# Nanobody design against a cadherin-like domain-containing protein

The target is a cadherin-like domain-containing protein from Candidatus Dactylopiibacterium carminicum.

Target sequence: MPRAVGQLNNPPVAVADVATTRINTAVFIDALANDTDKEGDPLSFRNVTIADEKQGEVAQDYMDDKFVIKYTPAPGFTGTAIIHYVVADARGDTDSSYVTVTVTP

Starting nanobody, numbered sequentially along the chain: QVQLVESGGGLVQPGGSLRLSCAASGSVSSFPYVGWYRQAPGEQRESVASMTRSGRTDYADSVKGRFTISRDNAKNTVALQMNSLKPEDTAVYYCHAIVEYTLQAEHYWGQGTQVTVSS

The predicted pose of the binder on its target:
Amino acid sequence: MPRAVGQLNNPPVAVADVATTRINTAVFIDALANDTDKEGDPLSFRNVTIADEKQGEVAQDYMDDKFVIKYTPAPGFTGTAIIHYVVADARGDTDSSYVTVTVTP
Amino acid sequence: QVQLVESGGGLVQPGGSLRLSCAASGSVSSFPYVGWYRQAPGEQRESVASMTRSGRTDYADSVKGRFTISRDNAKNTVALQMNSLKPEDTAVYYCHAIVEYTLQAEHYWGQGTQVTVSS
Repeated sequence: MPRAVGQLNNPPVAVADVATTRINTAVFIDALANDTDKEGDPLSFRNVTIADEKQGEVAQDYMDDKFVIKYTPAPGFTGTAIIHYVVADARGDTDSSYVTVTVTP
Repeated sequence: QVQLVESGGGLVQPGGSLRLSCAASGSVSSFPYVGWYRQAPGEQRESVASMTRSGRTDYADSVKGRFTISRDNAKNTVALQMNSLKPEDTAVYYCHAIVEYTLQAEHYWGQGTQVTVSS
């Protein structure tokens, strides 16, 4: 959708999230629940990444009419995993934040 | 890549009805969101109606009770039934979809179809 000349858009506001799971146990994280868009557009993930592969894997999923992050700890990993995400609105404006996941023994 | 193609726009008198249709190249039953936006000249684009994968619908206050979004999984289309049309409904109407992928979701738009309600 091209943006019309003179139109103003407020980008979404991403808010950092926390989550916890146990060793070897995947968790689904509703990271967009606390993120907002002033125009009321639906929010989606532009990108979900984990920079340190030794902490595990990430993917986007869609459950119960919501976009969620699926984090799967690396086998045997405990500690803190940091997941980066970029949220987008329908107009293509973005913001980014993180999910900090505590993986307990 | 998903392509969306709208049809059904046109000129109608106030109080009339139109039915917009949107054909999609992907399976509409799998899309997290399908919907319709509209934009009048000089105005911000606004959401008109949306439907989630499970079928939950939402409507702008200005169209509630007059417009109905529907999805036809067999024909792979999304429709907007517009009744009791008013001059303020005049706009270009765009089909919209959100499609999920492994690391992101993508937004897709049709080219738009003009609806004109002449007073």

All structures and binding outcomes here are computed predictions, not measurements.

## 1. E100M

In simulations of the complex, the E100M variant binds about as favorably as the starting design. The binder's E100, in CDR3, rests against target Y62 and sits near the like charge of target D61. Methionine removes that charge and spreads across target Q60, D61, Y62 and F67, while binder Y33 loses touch with F67. The gain and loss may cancel, and the starting design remains the current lead.

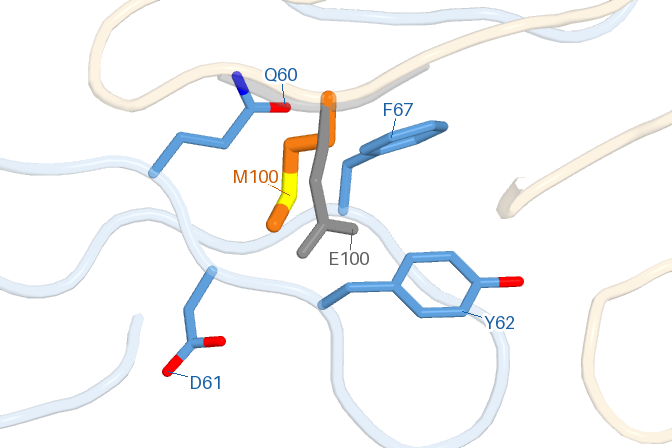
E100M beside target Q60, D61, Y62 and F67, with the old side chain in gray, the new one in orange and target residues in blue. These views use one predicted model apiece and draw its polar contacts as dashes; the text follows the consensus of the predictions, so the two can differ.

## 2. P32E

Where P32E is made, predicted affinity drops sharply. In the current lead, CDR1 residue P32 lies against target Y62 and F67, and its backbone hydrogen-bonds to Y62. The variant has no reliably modelled binding position. Glutamate probably makes a poor substitute for a rigid, nonpolar ring beside these aromatics, so P32 stays.

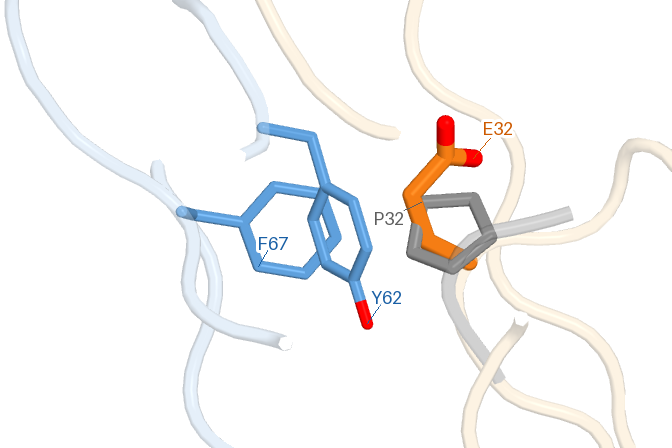
P32E with target Y62 and F67.

## 3. Y33K

The binder is changed by Y33K, and a severe impairment of binding is predicted. Y33, also in CDR1, leans on target P42 and F67. With lysine there, the complex cannot be modelled with confidence. One possible cause is the cost of bringing a positive charge to this nonpolar patch. The swap is discarded.

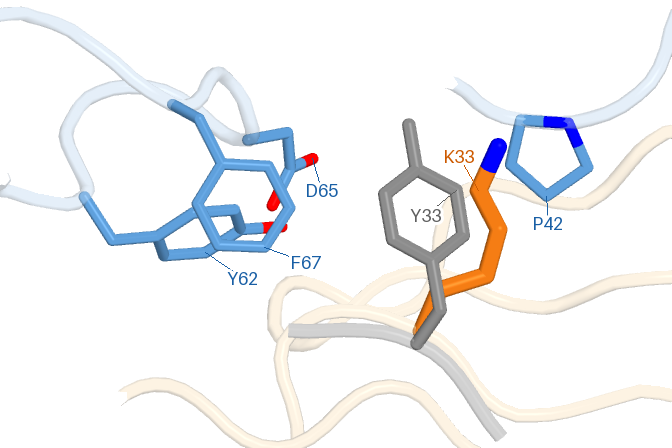
Y33K with target P42, Y62, D65 and F67.

## 4. P32H

The P32H variant binds far less favorably in simulation than the current lead. No dependable arrangement emerges to show what replaces proline's contacts with target Y62 and F67. Histidine and glutamate differ greatly yet fare alike, which suggests that proline's compact shape or its restraint of the CDR1 backbone matters. P32 is kept.

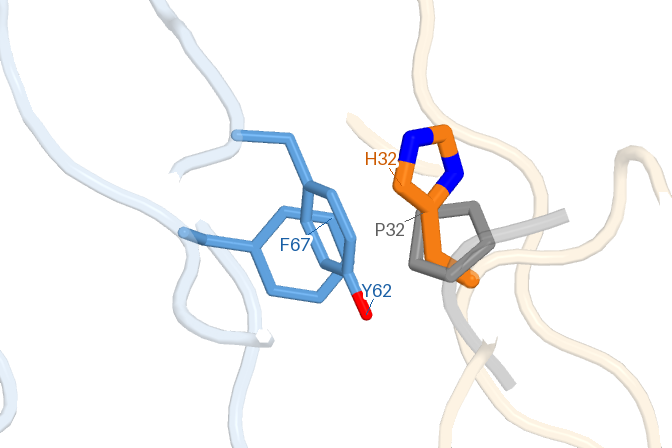
P32H with target Y62 and F67.

## 5. E100K+Q104P

With E100K+Q104P in CDR3, modelled affinity slips. Binder E100 lies against target Y62, whereas K100 only grazes F67. Binder Q104 rests on target R46 and hydrogen-bonds through its backbone to Q60, but P104 keeps just a faint contact with R46.

Hydrogen bonds also disappear from binder T102 to target Q60, L103 to V48, and Y37 to D41, despite small packing gains elsewhere. Proline lacks a backbone NH and could distort the loop, although its effect cannot be separated from lysine's. Neither swap is retained.

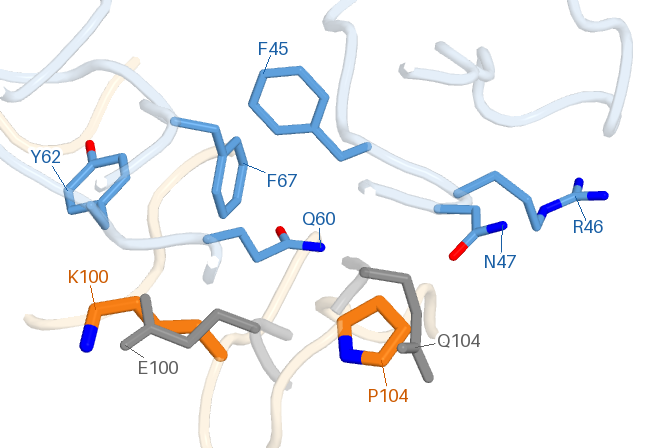
E100K+Q104P with target F45, R46, N47, Q60, Y62 and F67.

## 6. A105S

The binder takes A105S, and predicted binding is enhanced. In CDR3, A105 forms a backbone-to-backbone hydrogen bond with target F45 and touches F67. Serine preserves both interactions and adds a hydrogen bond to target Q60, while binder E100 gains contact with F67.

The hydroxyl appears to supply a polar partner for Q60 with very little extra bulk. This variant becomes the current lead.

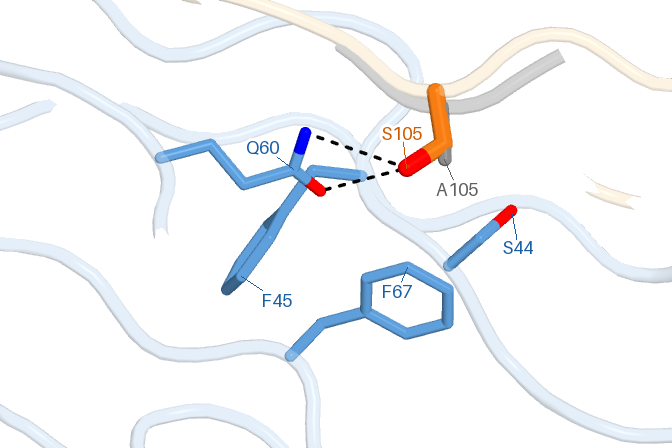
A105S with target S44, F45, Q60 and F67.

## 7. D58N

In the computed complex, the D58N variant binds about as favorably as the current lead. Neither aspartate nor asparagine at this CDR2 position makes a lasting contact with the target, which may be why removing the charge matters little. Binder S105 loses its contact with target F67 at no evident cost. The swap is not carried forward.

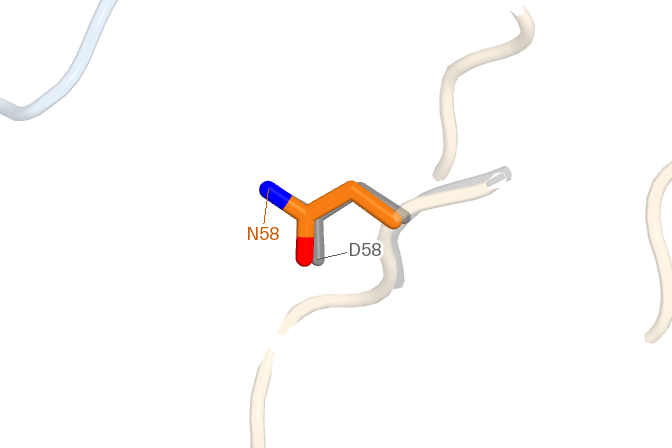
D58N, with no target residue near enough to be drawn.

## 8. L103R+S105I

Where L103R+S105I is introduced, expected affinity falls steeply. Both CDR3 positions pair with the backbone of a target strand, L103 with V48 and S105 with F45. L103 also nestles against target V58, and S105 bonds to Q60.

The variant yields no trustworthy placement. Arginine brings charge to a nonpolar contact, and isoleucine replaces a small hydroxyl-bearing side chain with a branched one. Either could be responsible, and both are dropped.

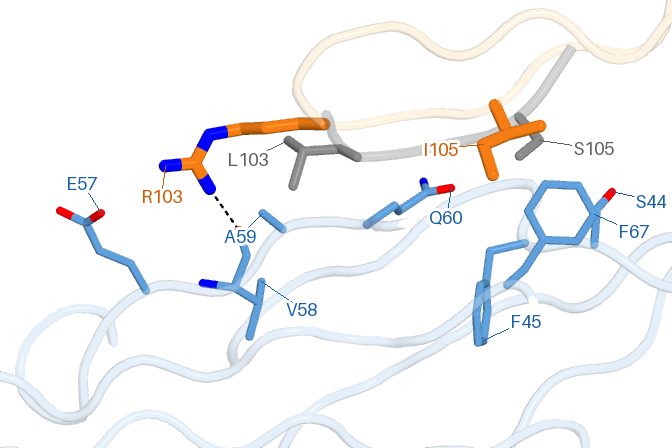
L103R+S105I with target S44, F45, E57, V58, A59, Q60 and F67.

## 9. S105Q

The swap is S105Q, and the predicted result is greatly weakened binding. In the current lead, serine fits among target F45, Q60 and F67, while the glutamine variant has no convincing bound arrangement. Glutamine can also form hydrogen bonds, so polarity alone seems insufficient, and its longer side chain may not fit where the backbones meet. S105 stays.

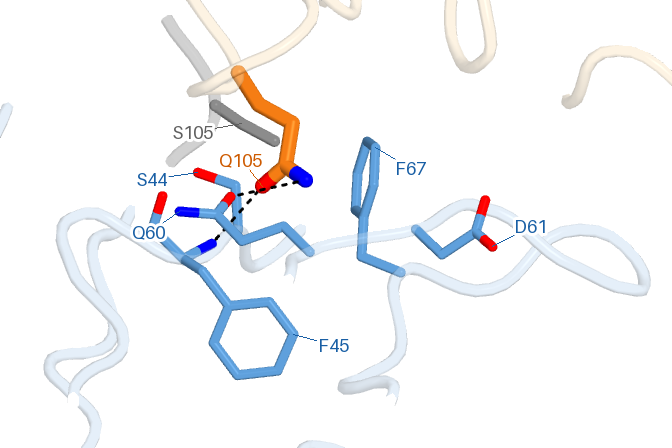
S105Q with target S44, F45, Q60, D61 and F67.

## 10. Y33Q+E100M

Simulations have the Y33Q+E100M variant binding about as well as the current lead. Binder Q33 keeps tyrosine's contact with target P42 but loses F67. Binder M100 retains glutamate's contacts with target Y62 and F67 and adds Q60 and D61.

An aromatic ring at position 33 thus appears dispensable, at least alongside M100, and charge may have been the difficulty in round 3. The current lead is unchanged.

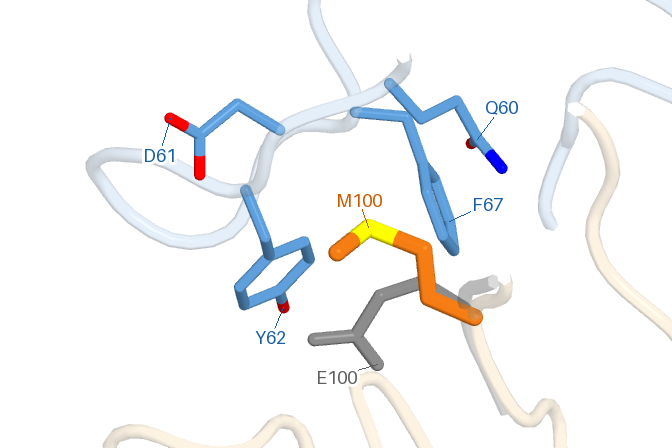
The E100M swap with target Q60, D61, Y62 and F67.

## 11. Y33R+S54A

Once Y33R+S54A is made, computed affinity plunges. Binder Y33 normally touches target P42 and F67, while S54 in CDR2 hydrogen-bonds to target D65 through both backbone and side chain. The variant cannot be placed reliably.

Arginine repeats the positive charge of Y33K, and alanine removes a hydroxyl that serves D65. Either or both could account for the loss, and neither is kept.

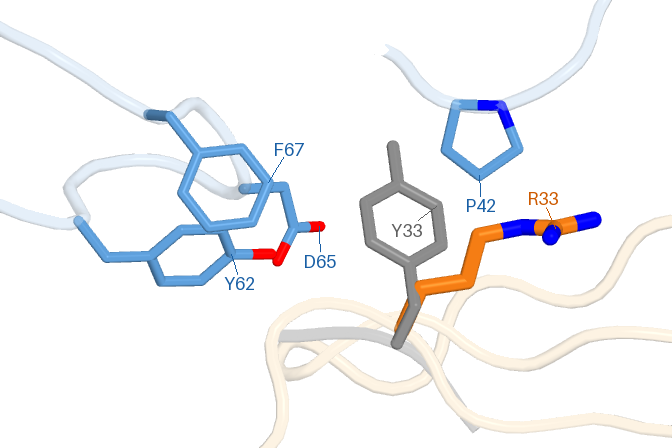
Y33R, with the variant laid onto the earlier design's pose, beside target P42, Y62, D65 and F67.

## 12. T52S+Q104W

The binder is changed by T52S+Q104W, and modelled binding is impaired. In CDR2, S52 touches and hydrogen-bonds to target D65 just as threonine does. In CDR3, W104 keeps glutamine's contact with target R46 and its backbone bond to Q60.

The only contact lost is between binder E100 and target Y62, so the contacts do not clearly explain the decline. The pair is set aside.

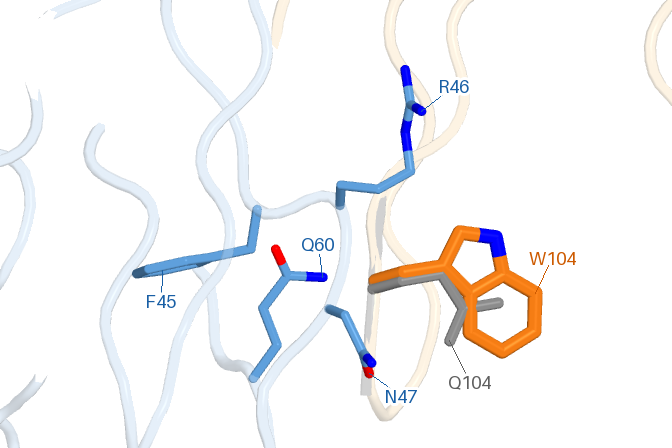
Q104W with target F45, R46, N47 and Q60.

## 13. T102A+S105G

The T102A+S105G variant is modelled to bind much less favorably than the current lead. Binder T102 pairs with the backbone of target Q60, and S105 bonds to both F45 and Q60. No credible complex emerges for the variant.

Both replacements are smaller, so crowding is an unlikely cause. Glycine may loosen CDR3, or threonine may help hold the loop in shape. Both swaps are discarded.

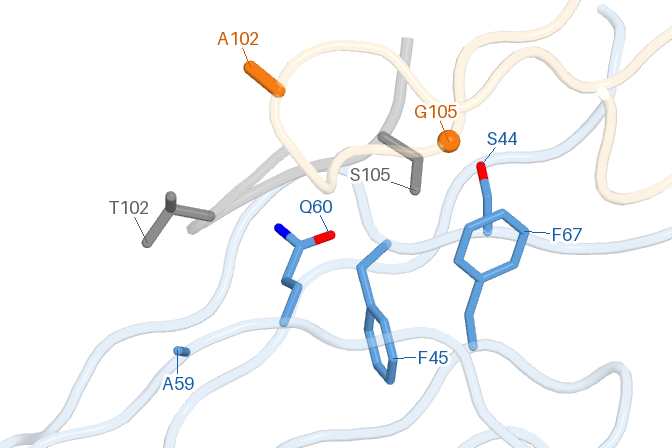
T102A+S105G with target S44, F45, A59, Q60 and F67.

## 14. T102L+S105K

With T102L+S105K in place, predicted affinity falls heavily. The same two binder positions, which bond to target Q60 and F45, now carry larger side chains, and the bound arrangement is again uncertain. Lysine may overfill position 105, as glutamine seems to, but leucine's share of the loss is unknown. The current lead stands.

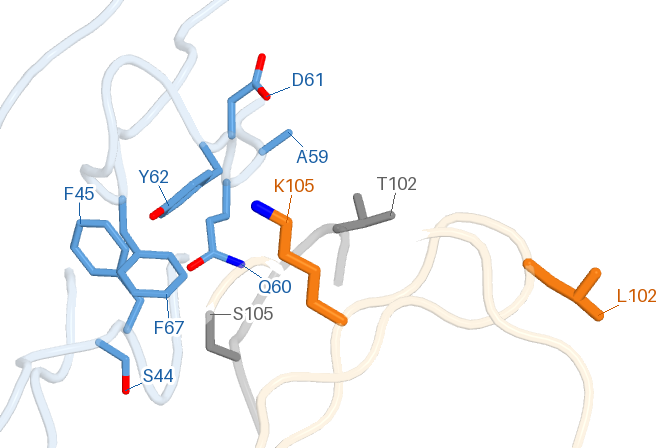
T102L+S105K, with the variant laid onto the earlier design's pose, beside target S44, F45, A59, Q60, D61, Y62 and F67.

## 15. E100M+H107R

The binder receives E100M+H107R, and stronger binding is predicted. M100 again extends glutamate's contacts to cover target Q60, D61, Y62 and F67. Near the end of CDR3, H107 hydrogen-bonds to target S44 and touches A90. Arginine keeps both, adds a salt bridge with D41, rests against D89, and hydrogen-bonds to the backbone of P42, A88 and D89.

Elsewhere, binder I98 gains target S44 and T102 gains A59, while Q104 loses R46 and S105 loses F67. Arginine's reach and positive charge seem well suited to this acidic site lined with backbone oxygens. E100M alone made little difference in round 1, which points toward R107, but that was before A105S and the gain is established only for the pair. Both swaps enter the current lead.

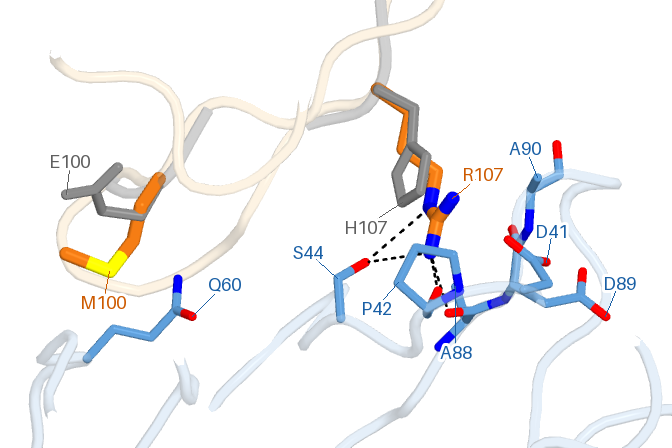
E100M+H107R with target D41, P42, S44, Q60, A88, D89 and A90.

## 16. R53A+S105N

In simulation, the R53A+S105N variant binds far less favorably than the current lead. In CDR2, A53 keeps arginine's contact with target Y62 and adds a backbone hydrogen bond to it. Binder N105 preserves serine's bonds to target F45 and Q60, adds another to the F45 backbone, and touches S44 and F67. Binder I98 loses S44.

These mostly richer contacts do not explain the outcome. Strain at position 105 and the loss of a positive charge facing an acidic target are both possible. Neither swap is adopted.

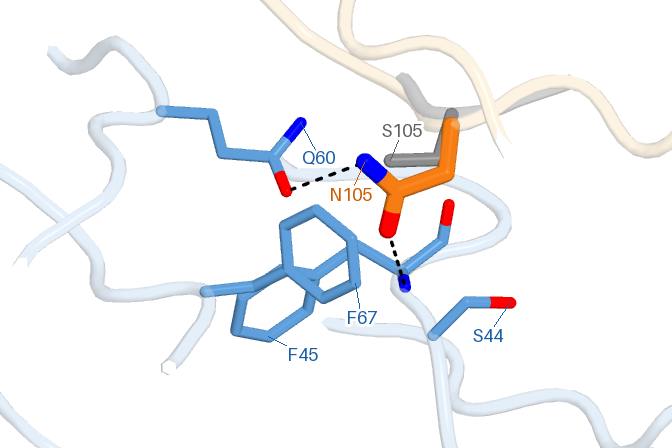
S105N with target S44, F45, Q60 and F67.

## 17. M100Q+R107H

Where M100Q+R107H is made, expected affinity declines. Binder Q100 still touches target Q60 and D61 but gives up the aromatics Y62 and F67. H107 retains only S44 and A90, losing the D41 salt bridge and arginine's backbone partners.

Binder Q104 and S105 regain target R46 and F67, while Y37, I98 and T102 lose A90, S44 and A59, respectively. The result fits a useful role for R107, although both swaps remove contacts and either may contribute. The current lead is retained.

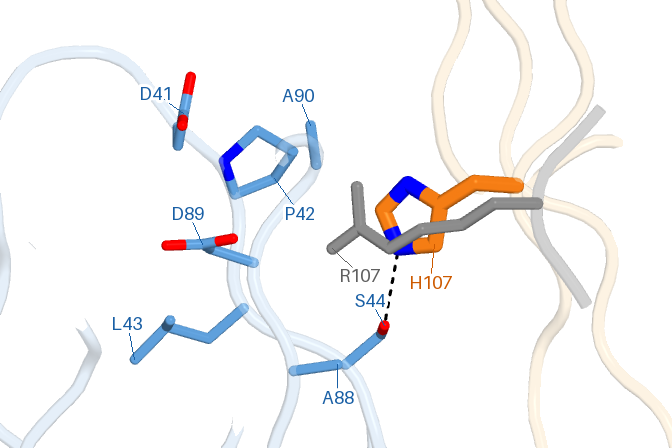
R107H with target D41, P42, L43, S44, A88, D89 and A90.

## The final design

The best design is the one from round 15, carrying E100M+A105S+H107R. It has a confidently modelled interface and is predicted to bind far better than the starting nanobody.

Final sequence: QVQLVESGGGLVQPGGSLRLSCAASGSVSSFPYVGWYRQAPGEQRESVASMTRSGRTDYADSVKGRFTISRDNAKNTVALQMNSLKPEDTAVYYCHAIVMYTLQSERYWGQGTQVTVSS

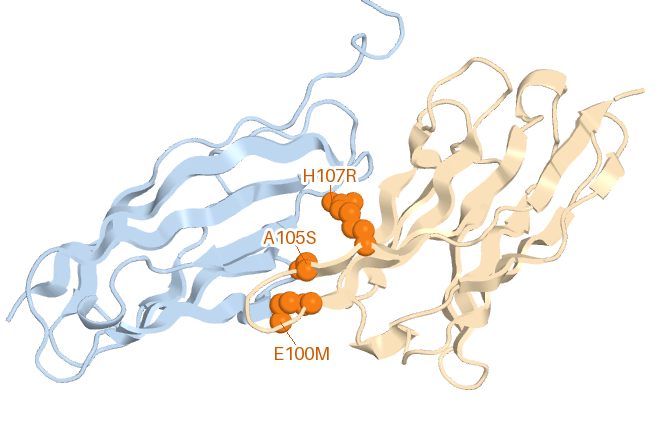
The whole final complex, with the target in pale blue, the binder in pale orange and the side chains that differ from the start as orange spheres.

## What this target wants from a binder

The predictions favor a CDR3 whose backbone, from binder positions 101 to 105, hydrogen-bonds to the target strands at F45, V48 and Q60. Within it, they favor small, polar serine at 105, with alanine a workable second choice. Arginine at 107 suits the site formed by target D41, P42, A88 and D89. Methionine at 100 covers target Y62 and F67, though it brings no predicted gain alone.

Around that core, the favored design keeps binder P32 against target Y62 and F67, an uncharged residue at 33 beside P42, and nonpolar I98 and L103 against F67 and V58. In CDR2, the hydroxyls of T52 and S54 and the positive charge of R56 engage target D65, while framework Y37 bonds to D41.

The predictions argue against replacing binder P32, putting a positive charge at 33, or enlarging the side chain at 105. They also give reason for caution with glycine at 105, proline or tryptophan at 104, and changes to T102 or L103, although those appear only in paired swaps. Extra contacts alone do not ensure better predicted binding, and the favored changes are those that add well-matched partners while preserving the backbone pairing of CDR3.